Mutating a nanobody against a putative quinol monooxygenase

The target was a putative quinol monooxygenase from Actinomycetes.

Target sequence: MSNNTDVVVVATLIPRAGKEAALEEALRAAVRGAHQEHGCRRYALHRTIRGGEGLVVIEHWDSADALAAHGKGEPFTSLAAQFEDLLAEPLRATVLASLPEGDPTLGRL

Starting nanobody, numbered sequentially along the chain: QVQLVESGGGLVQVGGSLRLSCVVSGSYFFYADIGWYRQAPGKRREMVADINVLGRTNYAGSVKGRFTISRDNAKKTSYLQMNNVKPEDTGVYYCRLNARNDYWGQGTQVTVSS

This is the structural model for those sequences.
Amino acid sequence: MSNNTDVVVVATLIPRAGKEAALEEALRAAVRGAHQEHGCRRYALHRTIRGGEGLVVIEHWDSADALAAHGKGEPFTSLAAQFEDLLAEPLRATVLASLPEGDPTLGRL
Amino acid sequence: QVQLVESGGGLVQVGGSLRLSCVVSGSYFFYADIGWYRQAPGKRREMVADINVLGRTNYAGSVKGRFTISRDNAKKTSYLQMNNVKPEDTGVYYCRLNARNDYWGQGTQVTVSS
Repeated sequence: MSNNTDVVVVATLIPRAGKEAALEEALRAAVRGAHQEHGCRRYALHRTIRGGEGLVVIEHWDSADALAAHGKGEPFTSLAAQFEDLLAEPLRATVLASLPEGDPTLGRL
Repeated sequence: QVQLVESGGGLVQVGGSLRLSCVVSGSYFFYADIGWYRQAPGKRREMVADINVLGRTNYAGSVKGRFTISRDNAKKTSYLQMNNVKPEDTGVYYCRLNARNDYWGQGTQVTVSS
């Protein structure tokens, strides 16, 4: 039985040709901003090595309310305002509920 | 920019069913709660149902048990399944995305006939 309210998001961003560096810069700004938001447990930028493409942000929020607040906050809204210029396709995201198991640290984010 | 486009409205008989769709363009879909509202002529726009980012739903008492809201992240779409419709369900149905600003669709007309 799960007793956690935290939420994880895996967001994938595919840059337009020639916009790779600009997208990375925009995402780095969003990372710095997101870390200042209440309820942010993690907001971490990654580059795909294989098995996919583009840049990936792995997000961890205290609650659905914290995630919704992030969606209204400047870090996300400033980033999203650039998506038409920077992205080859719409943002993809998977919203996940934790299923903790085993070691309390290793078995969850 | 964010756009919401409702569809699926039309004429439906009392007791019948209708499925409304709201397609959301833009990235706010994944980070925002989605709601359905309706407005009958001469009345205020009222909440019908909403669904949060984790899929938890809430319903107005007048539709509970008859309507079901859902969201499909892959299609960036919210659905409102309307079952056992009543004359009082007649109105323009609007999709709402609750982000930094409230974003609303153009509305889709539902008319329940006897």

Every structure and effect described here came from a computer model's assessment of the interface, and none was measured.

Step 1. Y28→G/A99→S was made in the starting nanobody, the first parent (the best design so far). Y28, in CDR1, lay against the target's helical residues F76, T77 and A80, while A99 in CDR3 only grazed target K72. Predicted affinity fell, and the parent was kept. The variant could not be placed on the target with confidence. Glycine removes the whole aromatic side chain and loosens the backbone, which probably mattered more than the small change at 99.

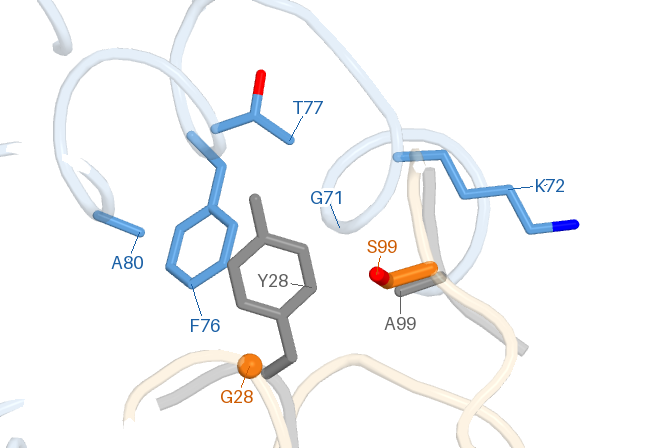
Y28→G/A99→S near target K72, F76, T77 and A80, with old side chains in gray, new ones in orange and target residues in blue. The close-ups each come from a single predicted structure, whose polar contacts are dashed; the text goes by what most predictions agree on, which may be fewer bonds.

Step 2. Y31→T/D33→L altered CDR1. Y31 had hydrogen-bonded to E59 on a target strand and packed against the target's helical L67, H70 and F76, whereas D33 just brushed target A68. This variant ranked lower than the parent and had no reliable pose. Threonine has a hydroxyl too, but it is probably too short to reach E59 or fill the space of a ring.

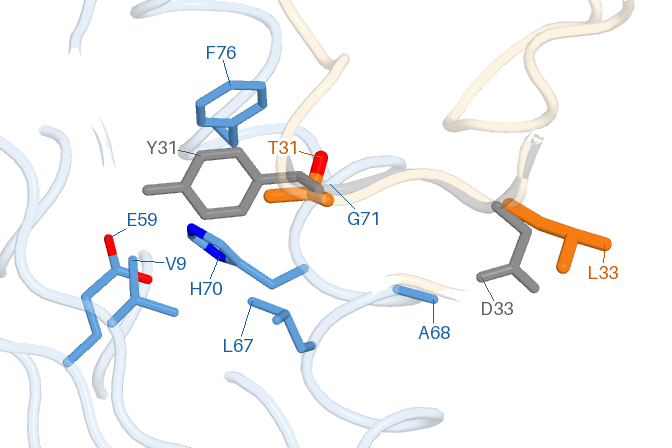
Y31→T/D33→L laid onto the parent's pose, near target E59, L67, A68, H70 and F76.

Step 3. Y28→Q/L54→K replaced the ring resting on target F76, T77 and A80, along with a CDR2 leucine that touched target V7 and A64. Predicted binding was weaker, and the binding geometry was left uncertain. Both mutations brought polar groups to largely nonpolar surfaces, where giving up water is hard to repay, so either could have been responsible.

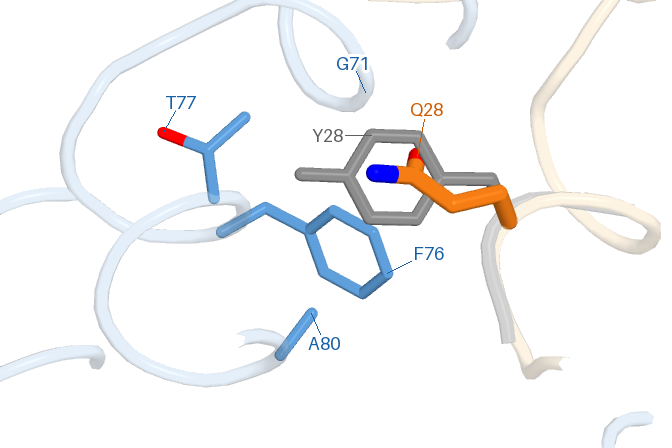
Y28→Q laid onto the parent's pose, beside target F76, T77 and A80.

Step 4. In F30→W/N98→W, the CDR1 phenylalanine had packed against A93 on a target strand, and the CDR3 asparagine had hydrogen-bonded to target K72. The pair was predicted to destabilize the complex. No dependable pose emerged, but tryptophan may have been too bulky at either site, and it has no side-chain oxygen to accept a hydrogen bond from lysine.

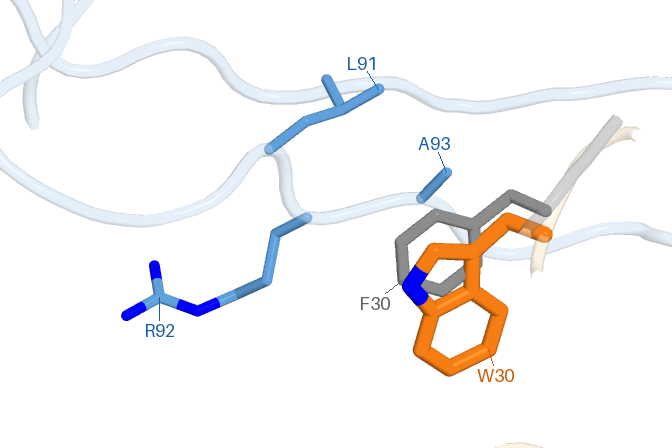
F30→W beside target L91, R92 and A93.

Step 5. S27→D/V53→P changed a CDR1 serine lying against target F83 and L91 and a CDR2 valine lying against target A64 and L67. Predicted affinity dropped, with no trustworthy placement of the nanobody. A carboxylate is a poor neighbor for phenylalanine and leucine, and proline restricts the backbone, so both mutations were plausible causes.

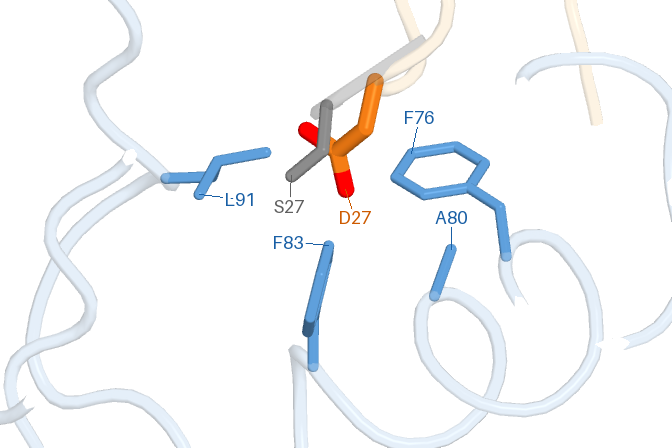
S27→D near target F76, A80, F83 and L91.

Step 6. S27→N/Y31→D involved the same serine, next to target F83 and L91, and the tyrosine bonded to target E59. The result ranked below the parent, and the model did not settle on a pose. Aspartate at 31 would remove the ring and bring a negative charge toward an acidic partner. That was a likely penalty, though it could not be separated from the effect of asparagine.

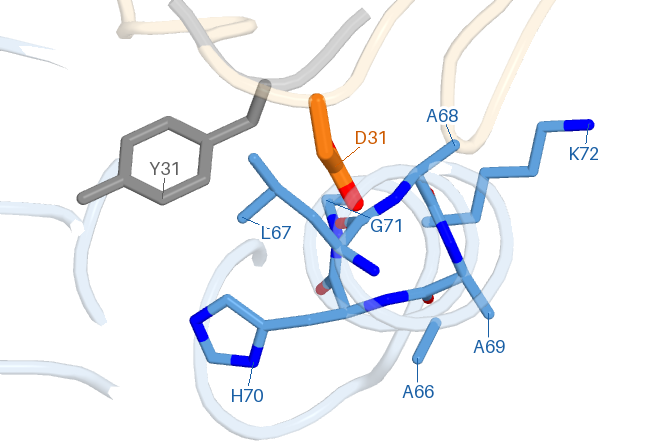
Y31→D laid onto the parent's pose, near target L67, H70, G71 and K72.

Step 7. Y28→F/L54→F put phenylalanine at two packing positions, the first facing target F76, T77 and A80 and the second facing target V7 and A64. Weaker binding was predicted, and the pose was unresolved. Keeping both residues hydrophobic was evidently not enough. The missing hydroxyl at 28 or a rigid ring crowding the site at 54 might have been the cause.

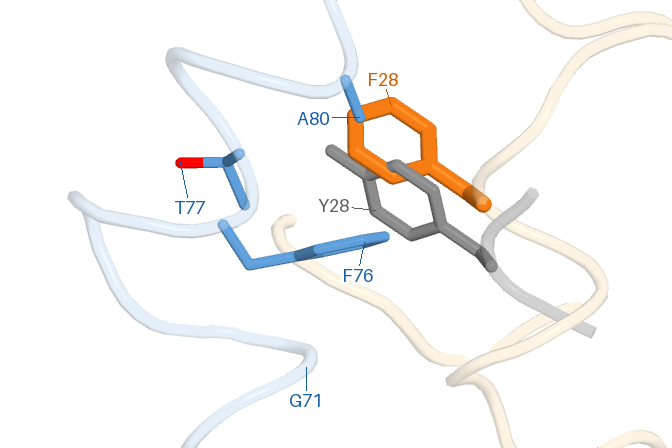
Y28→F beside target F76, T77 and A80.

Step 8. F30→L/V53→I exchanged the nonpolar residues touching target A93 and target A64 and L67, respectively. Despite the mild chemistry, the variant ranked lower. It gave no credible pose to explain why, although losing a flat ring at 30 or adding a carbon at 53 could have disturbed a close fit.

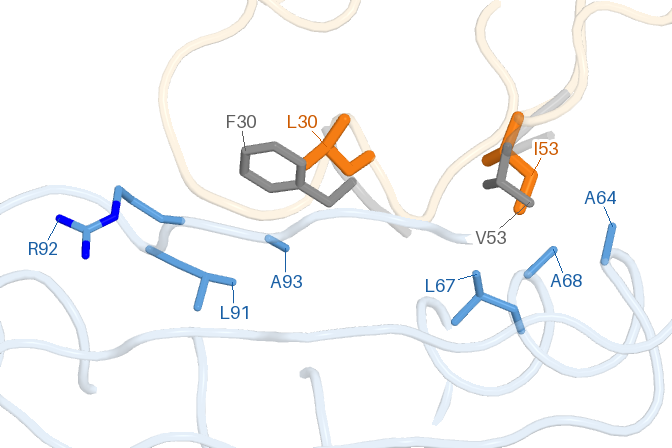
V53→I/F30→L near target A64, L67, L91 and A93.

Step 9. S27→L/Y31→D placed leucine where serine had met target F83 and L91, and aspartate where tyrosine had met target E59, L67, H70 and F76. Predicted affinity declined, and the contacts could not be assigned reliably. Aspartate at 31 had now accompanied a loss with both a polar and a nonpolar residue at 27, which pointed toward it as the shared problem.

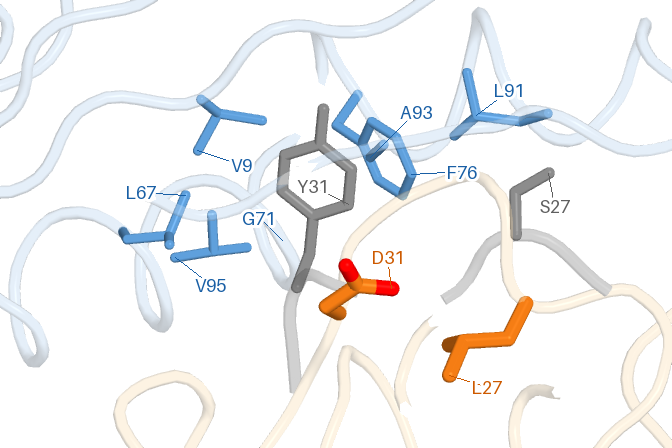
Y31→D/S27→L laid onto the parent's pose, near target L67, F76 and L91.

Step 10. F30→L/R100→K combined a change beside target A93 with one in CDR3. R100 had formed a salt bridge with target E74, hydrogen-bonded to target T77 and packed against target K72 and T77. These mutations were predicted to destabilize the complex, and no convincing pose was found. Lysine keeps the charge but offers fewer hydrogen bonds than arginine. However, leucine at 30 had also been present in step 8, so the loss could not be assigned to lysine.

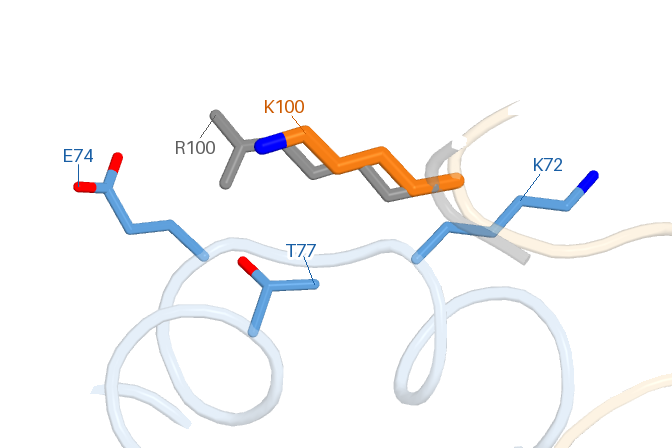
R100→K near target K72, E74 and T77.

Step 11. Y31→L/A99→G replaced the tyrosine that reached target E59 and the alanine at the edge of target K72. Predicted binding weakened, leaving the nanobody's position in doubt. Leucine could in principle pack against target L67 and F76, but it has neither a ring nor a hydrogen-bond donor on its side chain. Glycine may also have made CDR3 more flexible.

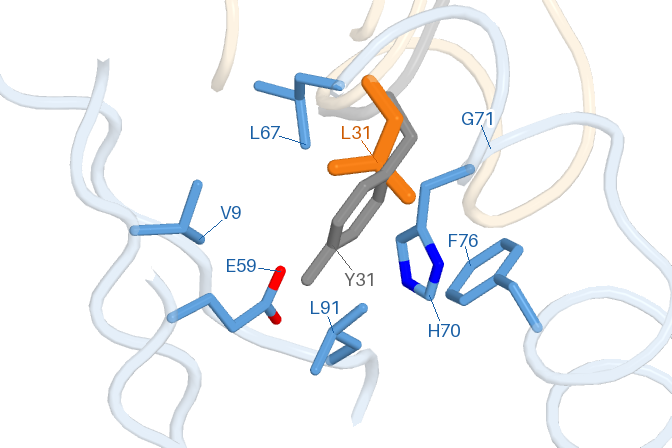
Y31→L among target E59, L67, H70 and F76.

Step 12. L54→M/R100→K changed the leucine on target V7 and A64 and the arginine engaging target K72, E74 and T77. Predicted affinity rose, and this variant became the parent. M54 kept the leucine's contacts and also reached A97 in a target loop. K100 retained only the packing against T77, so the salt bridge to E74 was dispensable in this combination. Methionine's longer, flexible, uncharged chain probably suited the nonpolar patch better than leucine, lysine or phenylalanine, although neither mutation was tested alone.

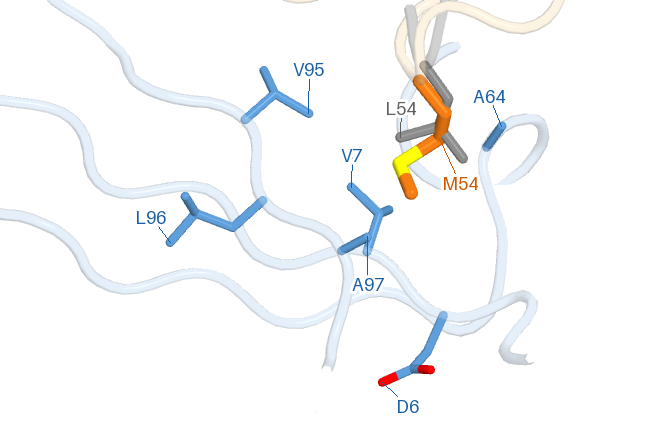
L54→M near target V7, A64, V95 and A97.

Step 13. F30→I/Y31→N removed neighboring CDR1 rings. In the new parent, F30 touched target L91 as well as A93, and Y31 touched target G71 in addition to E59, L67, H70 and F76. The variant ranked far lower and lacked a reliable pose. The smaller side chains probably left much of this surface uncovered, and asparagine was likely too short to bond to E59.

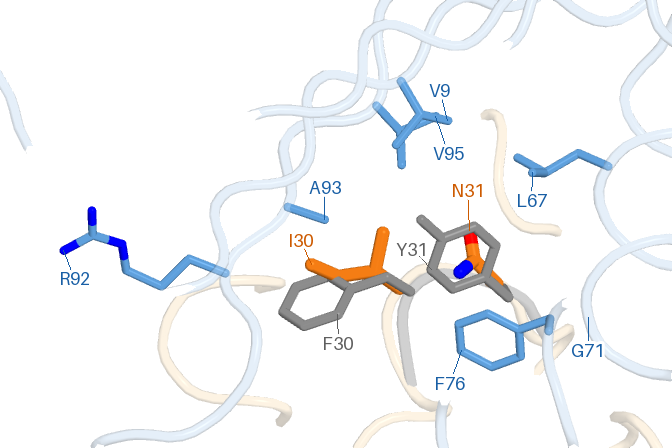
Y31→N/F30→I laid onto the parent's pose, near target L67, G71, F76 and A93.

Step 14. A32→S/R56→S changed a CDR1 and a CDR2 residue, neither of which touched the target consistently. Predicted binding was stronger, and both mutations were carried forward. The serines made no lasting contact either, so the contacts did not explain the gain. An indirect effect on loop shape or overall charge was possible.

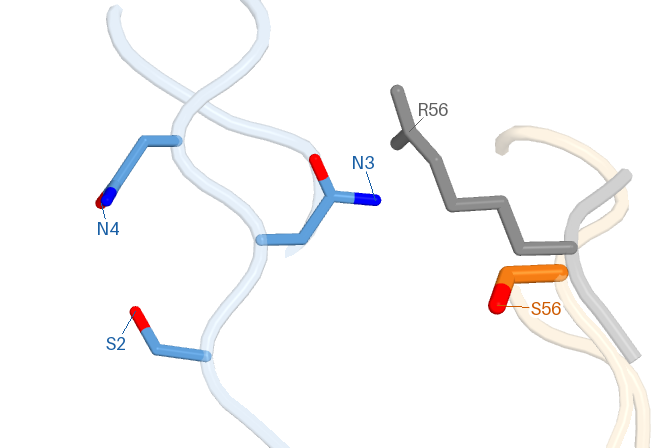
R56→S with target S2, N3 and N4.

Step 15. Y28→F/V53→F removed the hydroxyl from the ring on target F76, T77 and A80 and enlarged the valine on target A64 and L67. Predicted affinity fell sharply. The nanobody shifted, leaving F28 only brushing F76 and A80, while F53 lay against L67 and A68. M54 picked up target V95, but S27 lost target F83 and L91, and Y31 lost its hydrogen bond to target E59. The bulk at 53 may have levered CDR1 out of position. Yet phenylalanine at 28 had also featured in step 7, so it remained a suspect.

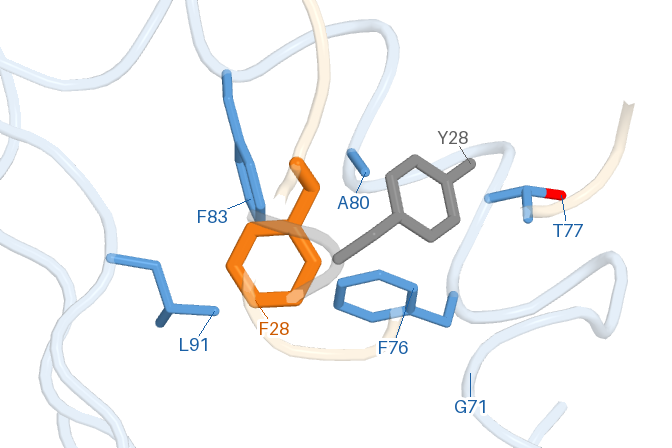
Y28→F near target F76, T77, A80, F83 and L91.

Step 16. Y31→F/N98→D altered the residues hydrogen-bonded to target E59 and K72, respectively. The pair was predicted to destabilize the complex greatly. D98 formed a salt bridge with K72. F31 still packed against target L67 and F76 and gained V9 and L91, but it lost the E59 bond and its contacts with E59, H70 and G71. The tyrosine hydroxyl had probably both satisfied the glutamate and held the ring in place.

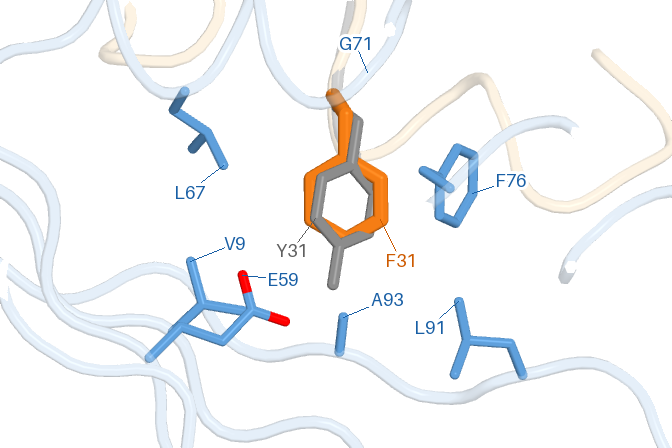
Y31→F among target V9, E59, L67, F76 and L91.

Step 17. T57→A/N98→D paired a CDR2 residue that had no persistent target contact with the asparagine bonded to target K72. This design ranked higher and became the parent. A57 made no steady contact, while D98 again formed the salt bridge. Pairing opposite charges was the likeliest source of the gain, though an indirect contribution from alanine could not be excluded. The result also suggested that Y31→F had caused the loss in step 16.

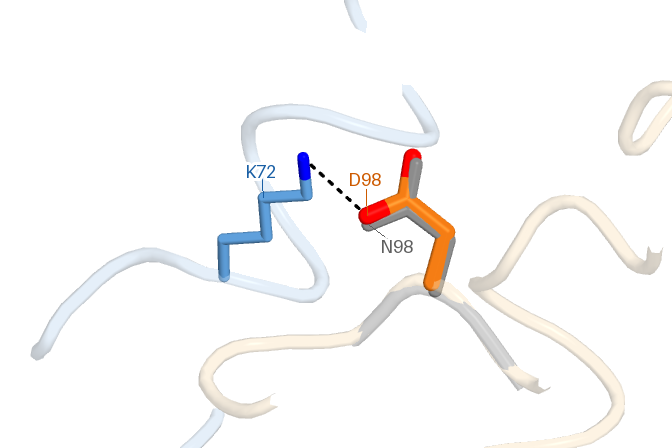
N98→D beside target K72.

Step 18. Y31→L/V53→A shrank the tyrosine that met target E59, L67, H70, G71 and F76 and the valine that met target A64 and L67. Predicted binding was much weaker, and no pose could be trusted. Both residues had covered L67, so trimming them together probably left a gap on top of removing the hydrogen bond to E59.

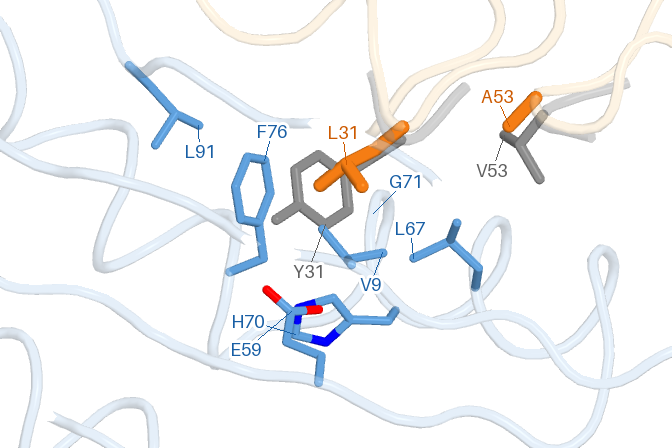
Y31→L/V53→A laid onto the parent's pose, near target E59, L67, H70 and F76.

The best design was the one from step 17, carrying A32→S/L54→M/R56→S/T57→A/N98→D/R100→K. It ranked far higher than the starting nanobody, and its predicted interface was moderately confident.

Final sequence: QVQLVESGGGLVQVGGSLRLSCVVSGSYFFYSDIGWYRQAPGKRREMVADINVMGSANYAGSVKGRFTISRDNAKKTSYLQMNNVKPEDTGVYYCRLDAKNDYWGQGTQVTVSS

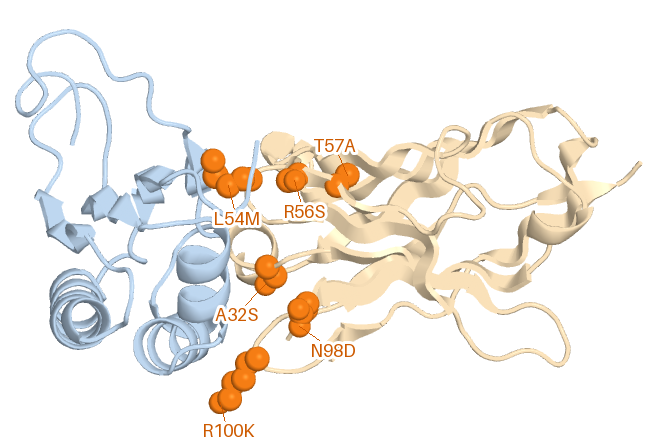
The final complex, with the target in pale blue, the nanobody in pale orange and the side chains that differ from the start as orange spheres.

The predictions favored a nanobody with its CDR1 aromatics intact. The clearest case was Y31, whose ring packed against target L67, H70, G71 and F76 while its hydroxyl bonded to target E59. Every variant that replaced it ranked lower. Y28 on target F76, T77 and A80, F30 on target L91 and A93, and the small S27 beside target F83 and L91 completed this surface, although each was only ever mutated alongside another residue.

In CDR2, the predictions favored a compact valine at 53 against target A64 and L67, and a flexible methionine at 54 across target V7, A64 and A97. In CDR3, they favored aspartate at 98 opposite target K72 and accepted lysine at 100 against target T77. The changes to avoid, on this evidence, were removing the CDR1 rings or their hydroxyls, putting charges against the nonpolar patches, and adding bulky rings at 53, 54 or 98.